# An antibody Fv against a four-helix bundle copper-binding protein

The target, a four-helix bundle copper-binding protein from Bacillales: MDAQLNNMIKACFRCMEACNISFHACKKAEANLAGCMDLQRECADICNLAIQSMQRSSPFVGEICGLCAQICEACAIECKKHGYQHCRDCAQACDECVEIWRKVAVKMICK

The starting antibody Fv: VH: QVQLQESGPGLVKPSQTLSLTCSFSGFSPSDFLNNDGWIRQPSGKGLEWLAYINFLGYASYNPSLKSRLTISKDTSKNQVSLKITSVTAADTAVYFCARLNIFGLDYWGQGTLVTVSS VL: DIQMTQSTSSLSASVGDRVTITCRASQRVNNNVAWYQQKPGKAVKLLIYYASKLHSGVPSRFSGSGSGTDYTLTISSLQQEDFATYFCQQYSGSSSTFGQGTKLEIK

Predicted complex (target, then binder):
Amino acid sequence: MDAQLNNMIKACFRCMEACNISFHACKKAEANLAGCMDLQRECADICNLAIQSMQRSSPFVGEICGLCAQICEACAIECKKHGYQHCRDCAQACDECVEIWRKVAVKMICK
Amino acid sequence: QVQLQESGPGLVKPSQTLSLTCSFSGFSPSDFLNNDGWIRQPSGKGLEWLAYINFLGYASYNPSLKSRLTISKDTSKNQVSLKITSVTAADTAVYFCARLNIFGLDYWGQGTLVTVSS
Amino acid sequence: DIQMTQSTSSLSASVGDRVTITCRASQRVNNNVAWYQQKPGKAVKLLIYYASKLHSGVPSRFSGSGSGTDYTLTISSLQQEDFATYFCQQYSGSSSTFGQGTKLEIK
């Protein structure tokens, strides 16, 4: 498995975990976090699909990982609006996914 | 032919809202995996990023200006718009729209001058 | 809040010279660095993306290098059309910043 693709898989796992942790913590909070929670759910789901797509060499891996990066960017934007540590951790994990995706995407296009 | 073209008021009075529009030709602000946004350049000075809006419609803003900025897109008109509230002379600049993707900012408009003056 | 610093605001050189322009980030930017050329009356042109990748249609005399916080743009043999202002940009995460620019002038 390509080292860059493996790095993307690892970033997606960390992002999925951080989103799930933050989602459940937000669910228990009394603040208005619905926008953040909606994106955390979407982000965790697309990260899981991206991991599976990379692991099975899906012909759609480029599109799935690209959409994953766009959802991670949206999730990071929303999570940064809040001061909770689990939101900041989620935003950081999402930003990492976007950064690693750019590296992987450059390799895919420039081959 | 792929182009981005800025449209703006030319002259705006202090304290008013500056509205800018970027029109796309040959591609769309909803194109997959692209972010579109605005950069400005005061006369004789450097480039300053203002805002991007991603494919899904989520915006990011320059933190120093965030409270005064609103970026939006209208896919039916092939346009991305920027509003800057409460303008001052410091907002006088050439305003560019541009597209950010994995290649950096690979497409730029020609720029439109906006002057804030009484 | 990642700052990009181009410590040299202007640089004089002659046609045929090798020119190096540097850019320093206030923190690591993981090669999410681009270089742009700006001439009066013309659209800004992307030269280099992802720190070292040459954009389509850019002459091979342009190259980029660097990692971590230190990045460079090199013009191996300066041509008449290369006199312009050059900007670096970081685009890590969801934000972006430009260096102050380096104006390259005829000696």
């Amino acid at each position: 498995m390509d080292a860059q693709l493996n790095n993307m898989i690892k970033a997606c796992f960390r992002c999925m975990e951080a989103c799930n942790i933050s989602f459940h913590a937000c669910k228990k909070a009394e603040a208005n976090l619905a926008g953040c929670m909606d994106l955390q759910r979407e982000c965790a789901d697309i990260c899981n699909l991206a991991i599976q797509s990379m692991q099975r060499s899906s012909p759609f891996v480029g599109e799935i990982c690209g959409l994953c990066a766009q959802i991670c960017e949206a999730c990071a934007i929303e999570c940064k609006k809040h001061g909770y540590q689990h939101c900041r951790d989620c935003a950081q994990a999402c930003d990492e996914c976007v950064e690693i995706w750019r590296k992987v995407a450059v390799k895919m296009i420039c081959k | 032919q792929v182009q981005l073209q800025e449209s703006g008021p030319g002259l705006v009075k202090p304290s008013q809202t500056l509205s800018l529009t970027c029109s796309f030709s040959g591609f769309s602000p909803s194109d997959f995996l692209n972010n579109d946004g605005w950069i400005r350049q005061p006369s004789g000075k450097g480039l300053e990023w203002l805002a991007y809006i991603n494919f899904l419609g989520y915006a990011s803003y320059n933190p120093s200006l965030k409270s005064r900025l609103t970026i939006s897109k209208d896919t039916s008109k092939n346009q991305v718009s920027l509003k800057i509230t409460s303008v001052t002379a410091a907002d006088t600049a050439v305003y560019f729209c541009a597209r950010l993707n994995i290649f950096g900012l690979d497409y730029w408009g020609q720029g439109t001058l906006v002057t804030v003056s009484s | 809040d990642i700052q990009m610093t181009q410590s040299t605001s202007s640089l004089s050189a002659s046609v045929g010279d090798r020119v190096t322009i540097t850019c320093r980030a206030s923190q690591r930017v993981n090669n999410n660095v681009a270089w742009y050329q700006q001439k009066p009356g013309k659209a800004v042109k992307l030269l280099i993306y992802y720190a070292s990748k040459l954009h389509s249609g850019v002459p091979s005399r342009f190259s980029g290098s660097g990692s971590g916080t230190d990045y460079t743009l090199t013009i191996s043999s300066l041509q008449q059309e290369d006199f312009a202002t050059y900007f670096c940009q970081q685009y890590s995460g969801s934000s972006s910043t430009f260096g102050q620019g380096t104006k390259l002038e005829i000696k």

The site lay on the target's helices. The heavy chain faced the stretch from Gly66 to Glu78, with CDR-H3 reaching toward Ala105 and Ile109. The light chain faced charged target residues, including Glu99, Arg102 and Lys103, and a nonpolar patch at Val106 and Cys110.

All structures and outcomes here came from computational prediction, not from laboratory measurement. Each design was made from, and compared with, the current lead, meaning the best design up to that point. Numbering is sequential along each chain and follows no antibody scheme.

## The light-chain loops and the charged surface

The first design, light-chain Y50E/Y91D, was computed to be unfavorable. Light-chain Tyr50 had rested against target Lys103, while light-chain Tyr91 had lain against target Arg102 and hydrogen-bonded to it through the backbone. Acids might seem natural partners for these basic residues, but the variant could not be placed reliably on the target. Broad aromatic rings may have suited the long lysine and arginine side chains better.

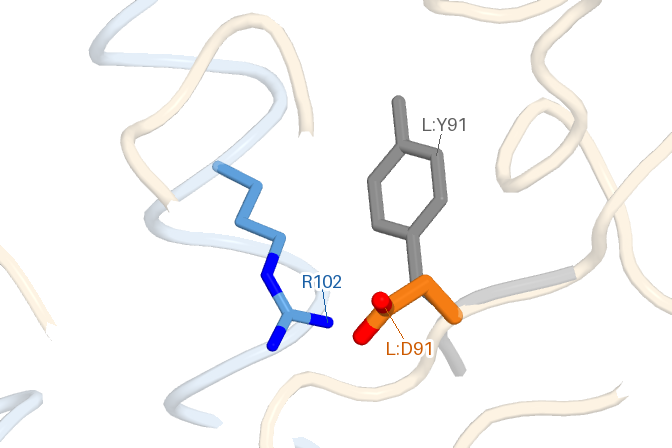
Light-chain Y91D is overlaid on the earlier pose beside target Arg102, with the old side chain gray, the new one orange and the target blue. In every panel, a dashed line is a polar contact in that particular model; only those that persist from model to model count as bonds in the text.

Light-chain N30R/S94Y also had lower predicted affinity. The original asparagine and serine had hydrogen-bonded to target Glu99 and Lys80, respectively. No dependable binding geometry emerged with the two larger residues, so crowding was only a possible explanation.

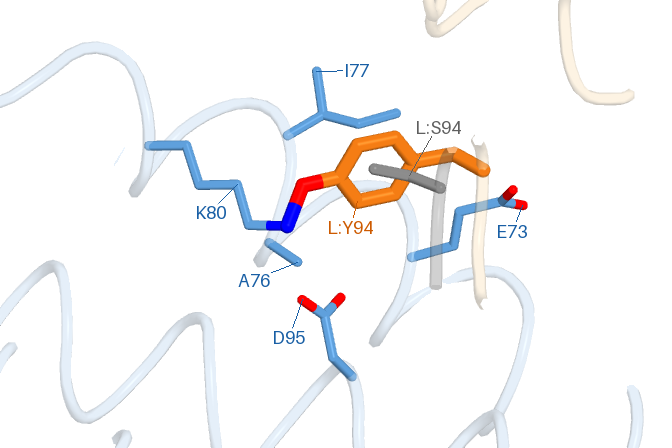
Light-chain S94Y is shown near target Glu73, Ile77 and Lys80.

## The heavy chain near target Gly66 and Gln70

Heavy-chain L33V/F55L left predicted affinity essentially unchanged, and the starting design remained the current lead. The valine kept the contact with target Gly66 and added one with Trp101. The leucine at heavy-chain position 55 preserved both the packing and the backbone hydrogen bond to target Gln70, suggesting that neither needed a ring.

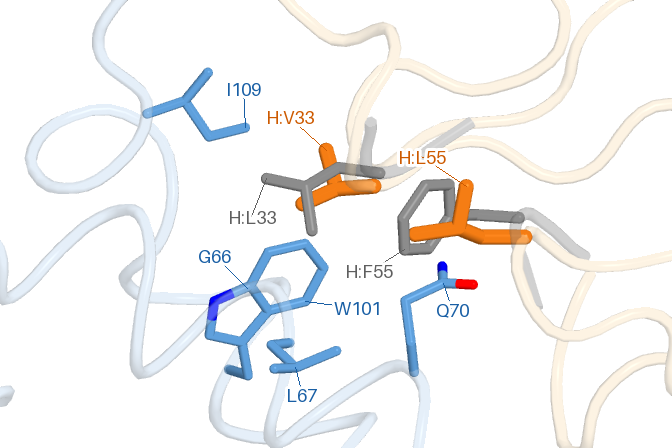
Heavy-chain L33V/F55L is shown with target Gly66, Leu67, Gln70 and Trp101.

## The patch at target Val106 and Cys110

Light-chain Y49F was computed to be favorable and became the current lead. This framework tyrosine had touched target Val106 and Cys110, whereas phenylalanine touched only Cys110. The contacts therefore did not explain the gain, although removing a hydroxyl beside a nonpolar surface may have made burial less costly.

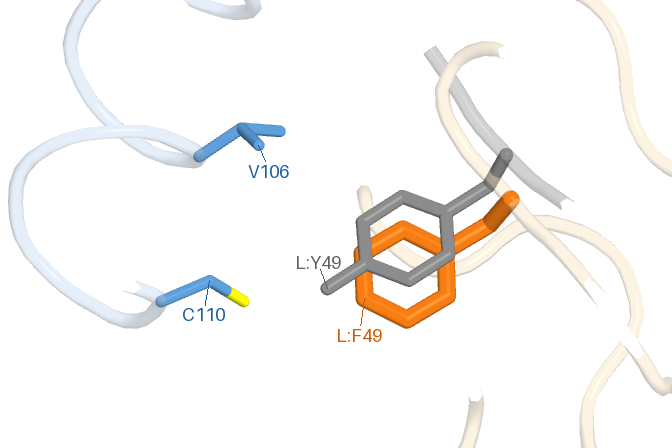
Light-chain Y49F is shown beside target Val106 and Cys110.

With heavy-chain S60T/light-chain K53H, predicted affinity was higher again, and both substitutions were carried forward. The threonine, like the serine, only grazed target Ile77. The histidine kept the lysine's contact with target Val106 and extended to Cys110, while light-chain Phe49 regained target Val106. A compact ring plausibly covered this patch better than a flexible, charged lysine, but neither substitution was tested alone.

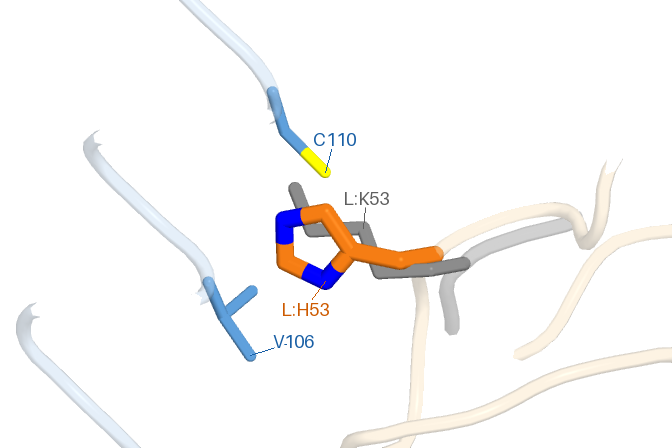
Light-chain K53H is shown beside target Val106 and Cys110.

## CDR-H2 along the target helix

Heavy-chain Y58V was computed to be strongly unfavorable. The tyrosine had spanned target Leu39, Ala74 and Glu78, and valine reached only Ala74. Nearby, heavy-chain Asn54 lost its hydrogen bonds to target Gln70 and Glu73. New contacts elsewhere did not compensate, so the large ring probably both covered the surface and helped position the loop.

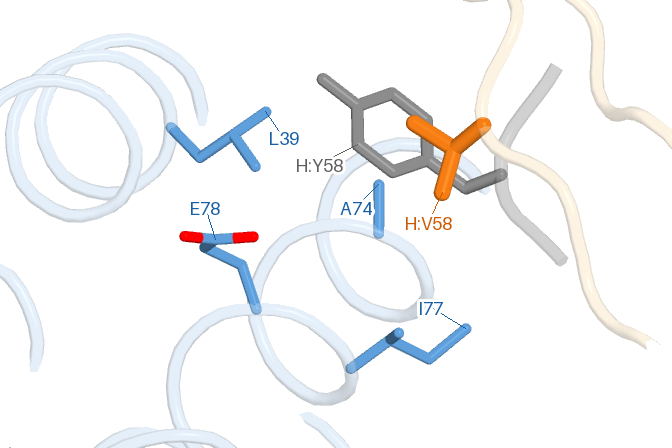
Heavy-chain Y58V is shown with target Leu39, Ala74, Ile77 and Glu78.

Predicted affinity was also much lower with heavy-chain N54P. The asparagine had hydrogen-bonded to target Glu73 and to both the backbone and side chain of Gln70. Proline still touched Gln70 but made none of these bonds, and heavy-chain Asn35 lost its own bond to that residue. Proline has no hydrogen-bond donor and restricts the backbone, and either property could have contributed.

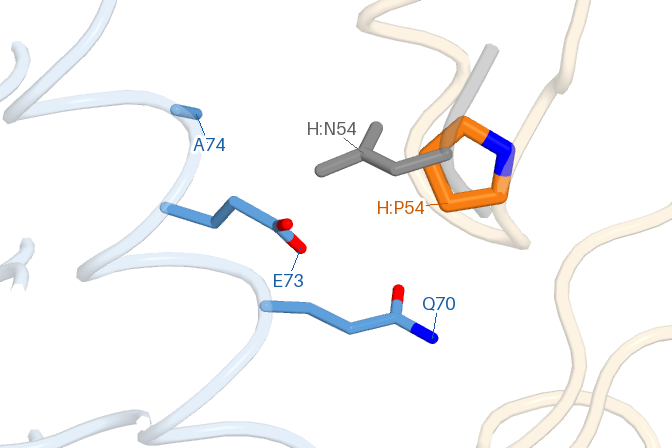
Heavy-chain N54P is shown with target Gln70, Glu73 and Ala74.

Heavy-chain A59V was computed to be unfavorable. Both alanine and valine merely brushed target Ile77, so direct contact offered no explanation. The effect may have been indirect: among several rearrangements, heavy-chain Asn54 lost a hydrogen bond to target Gln70, and light-chain Phe49 parted from target Val106.

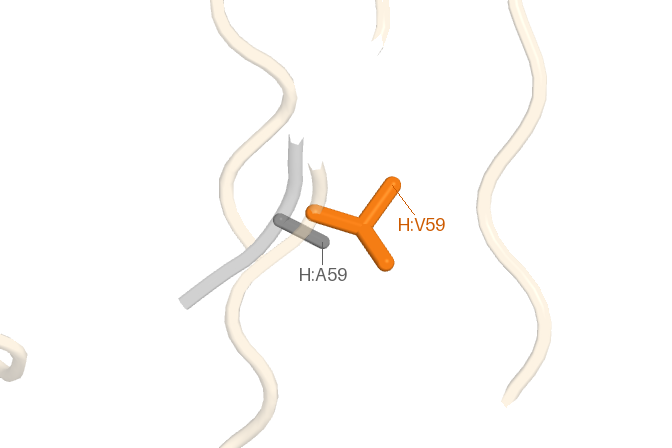
Heavy-chain A59V is shown with no target residue near enough to draw.

## The light chain at target Arg102 and Lys103

Light-chain N32S/Y50F was computed to be neutral and was not kept. The asparagine had hydrogen-bonded to target Glu99 and Arg102, whereas serine scarcely reached Arg102. Phenylalanine retained the tyrosine's packing against target Lys103 and Val106, suggesting that the hydroxyl was dispensable. A new bond from heavy-chain Asn35 to target Glu73 may have offset the losses.

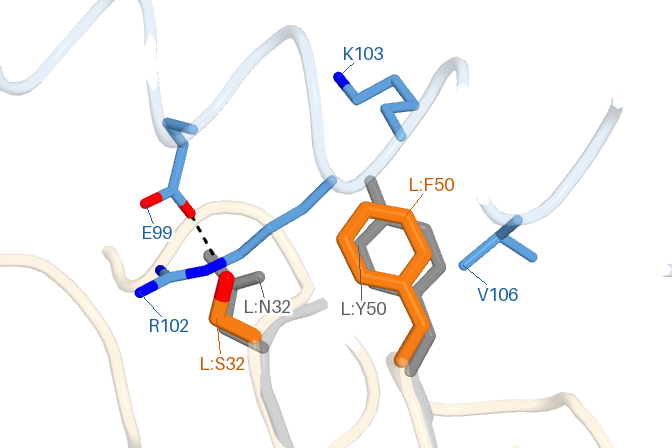
Light-chain N32S/Y50F is shown with target Glu99, Arg102, Lys103 and Val106.

## The tip of CDR-H2

For heavy-chain F55Y/L56H, predicted affinity was far lower. The phenylalanine had contacted target Gln70, and the leucine had nestled against target Gln70 and Ile71. Both replacements added polarity, but the variant had no trustworthy pose from which to separate their effects.

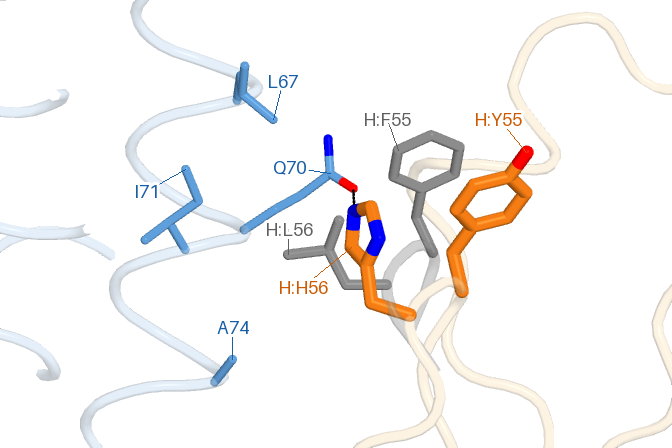
Heavy-chain F55Y/L56H is shown with target Leu67, Gln70, Ile71 and Ala74.

Heavy-chain F55V made no appreciable difference to predicted affinity, and the current lead stood. Despite some shifts in neighboring contacts, valine kept the packing and backbone hydrogen bond to target Gln70, as leucine had earlier. A bond made by the backbone can survive a change of side chain, which probably accounted for this tolerance.

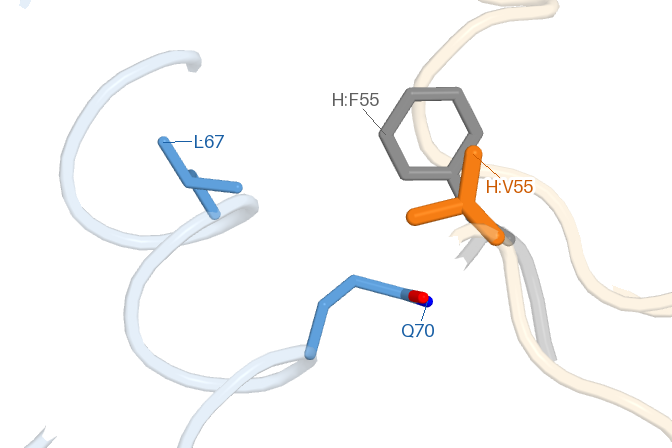
Heavy-chain F55V is shown beside target Leu67 and Gln70.

Heavy-chain L56H alone was computed to be strongly unfavorable. Again the complex could not be modelled with confidence, so this substitution was enough to reproduce the earlier pair's large loss. Leucine's fit against target Gln70 and Ile71 apparently depended on an aliphatic shape that a flat, polar imidazole could not supply.

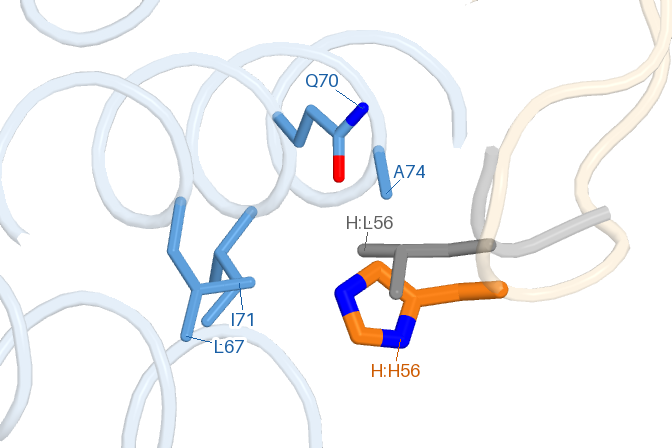
Heavy-chain L56H is shown with target Leu67, Gln70, Ile71 and Ala74.

## CDR-H3 and CDR-L3

Heavy-chain F103N/light-chain S92R gave higher predicted affinity and became the current lead. The phenylalanine had leaned on target Ile109, while the asparagine found no lasting partner. The serine had hardly reached target Glu99, but the longer arginine lay against it and formed a salt bridge. Heavy-chain Ile102 also gained contact with target Arg102. The charge pair was a plausible source of the gain, though no design isolated it.

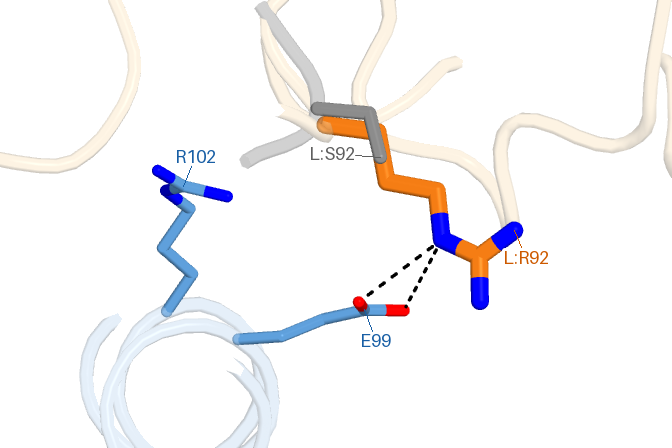
Light-chain S92R is shown with target Glu99 and Arg102.

## CDR-H1 and CDR-L2

Heavy-chain L33Q/light-chain Y50D was computed to be highly unfavorable. The leucine had covered target Gly66 and Leu67, whereas glutamine made only glancing contacts. The aspartate formed a salt bridge to target Lys103 but gave up the tyrosine's packing on Lys103 and Val106. The pose shifted, and heavy-chain Tyr52 came away from target Glu73. The new charge pair apparently could not make up for the nonpolar contact lost across the two positions.

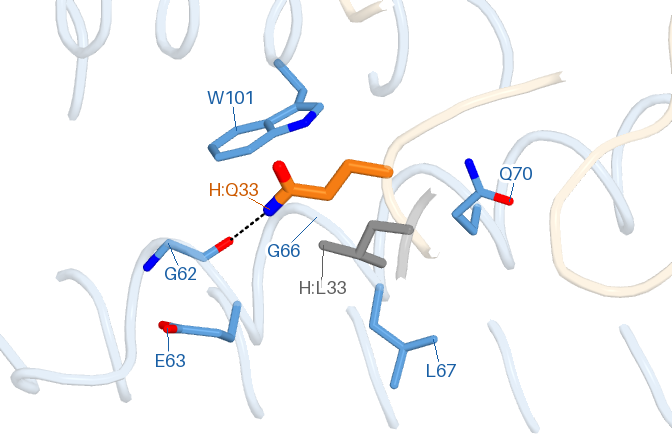
Heavy-chain L33Q is shown with target Gly66, Leu67, Gln70 and Trp101.

Predicted affinity stayed about level with light-chain S52D, which was not retained. Neither serine nor aspartate made persistent contact with the target, so the added charge probably had little to act on.

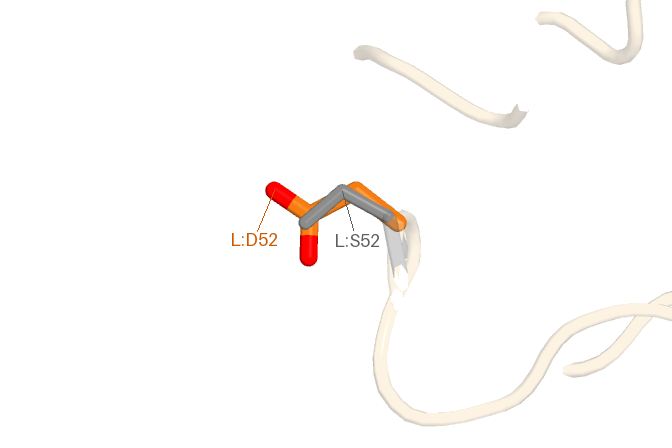
Light-chain S52D is shown with no target residue within drawing range.

## CDR-H2 at target Gln70 and Glu73

Heavy-chain N54Y had much lower predicted affinity. The ring settled against target Glu73 and Ile77, without the asparagine's hydrogen bonds to Gln70 and Glu73. CDR-H1 also lost its packing on target Glu63, Gly66 and Leu67, suggesting that the extra bulk disturbed the neighboring loop.

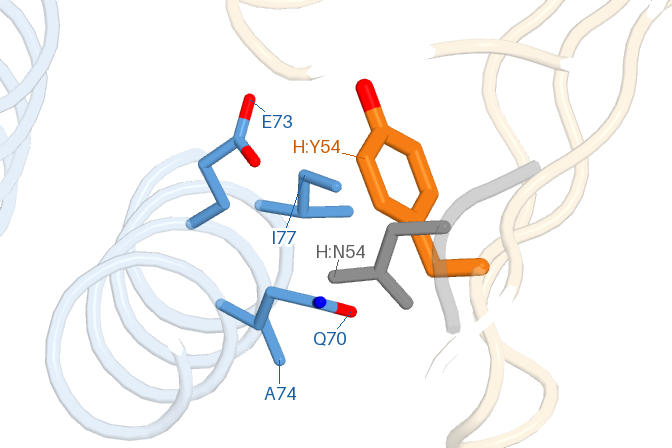
Heavy-chain N54Y is shown with target Gln70, Glu73, Ala74 and Ile77.

Heavy-chain N54F/N103F was likewise computed to be strongly unfavorable. The restored heavy-chain Phe103 contacted target Ala105, Val106 and Ile109. However, heavy-chain Phe54 traded the asparagine's hydrogen bonds for packing on target Glu73 and Ile77, just as tyrosine had. Given the proline and tyrosine results, losing Asn54 was the likelier cause.

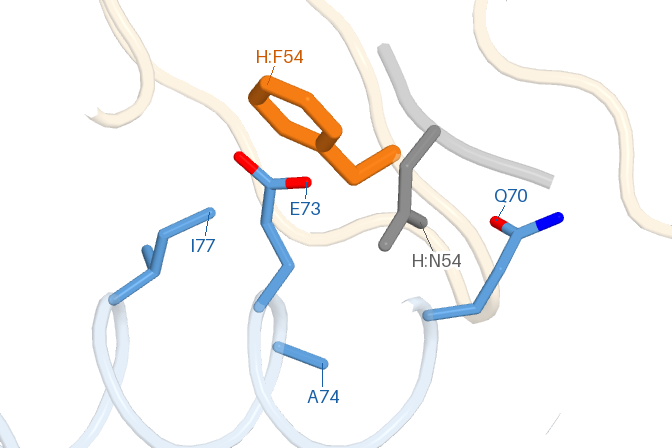
Heavy-chain N54F is shown with target Gln70, Glu73, Ala74 and Ile77.

## The whole interface

The best design combined heavy-chain S60T/F103N with light-chain Y49F/K53H/S92R. Its predicted affinity was far higher than that of the starting design, and its interface was modelled with confidence.

Its sequence: VH: QVQLQESGPGLVKPSQTLSLTCSFSGFSPSDFLNNDGWIRQPSGKGLEWLAYINFLGYATYNPSLKSRLTISKDTSKNQVSLKITSVTAADTAVYFCARLNINGLDYWGQGTLVTVSS VL: DIQMTQSTSSLSASVGDRVTITCRASQRVNNNVAWYQQKPGKAVKLLIFYASHLHSGVPSRFSGSGSGTDYTLTISSLQQEDFATYFCQQYRGSSSTFGQGTKLEIK

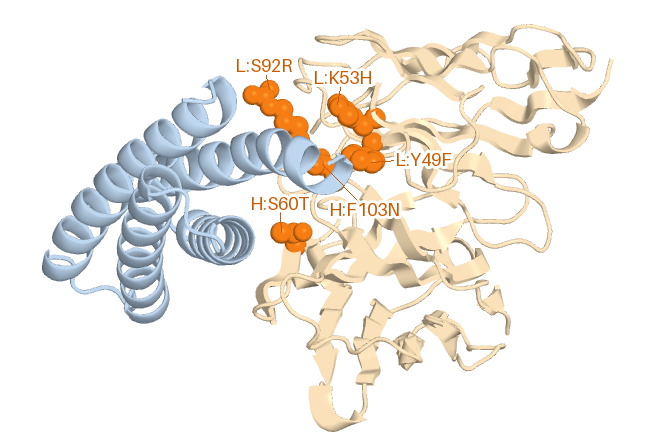
The final complex is shown with the target pale blue, the binder pale orange and the side chains that differ from the start as orange spheres.

On the heavy chain, the predictions favored a CDR-H2 with Asn54 hydrogen-bonding to target Gln70 and Glu73, an aliphatic Leu56 against target Ile71, and a large Tyr58 reaching target Leu39, Ala74 and Glu78. Heavy-chain position 55 accepted several nonpolar side chains, and paired substitutions suggested keeping position 33 nonpolar too.

On the light chain, they favored Phe49 and His53 over target Val106 and Cys110, aromatic rings at positions 50 and 91 against target Lys103 and Arg102, and Arg92 opposite target Glu99. Apart from Phe49, these preferences rested on designs with paired substitutions.

The predictions argued against proline or an aromatic ring at heavy-chain position 54, histidine at 56, and valine at 58 or 59. They also disfavored the designs that exchanged light-chain rings for acids, even where a basic target residue offered a salt bridge.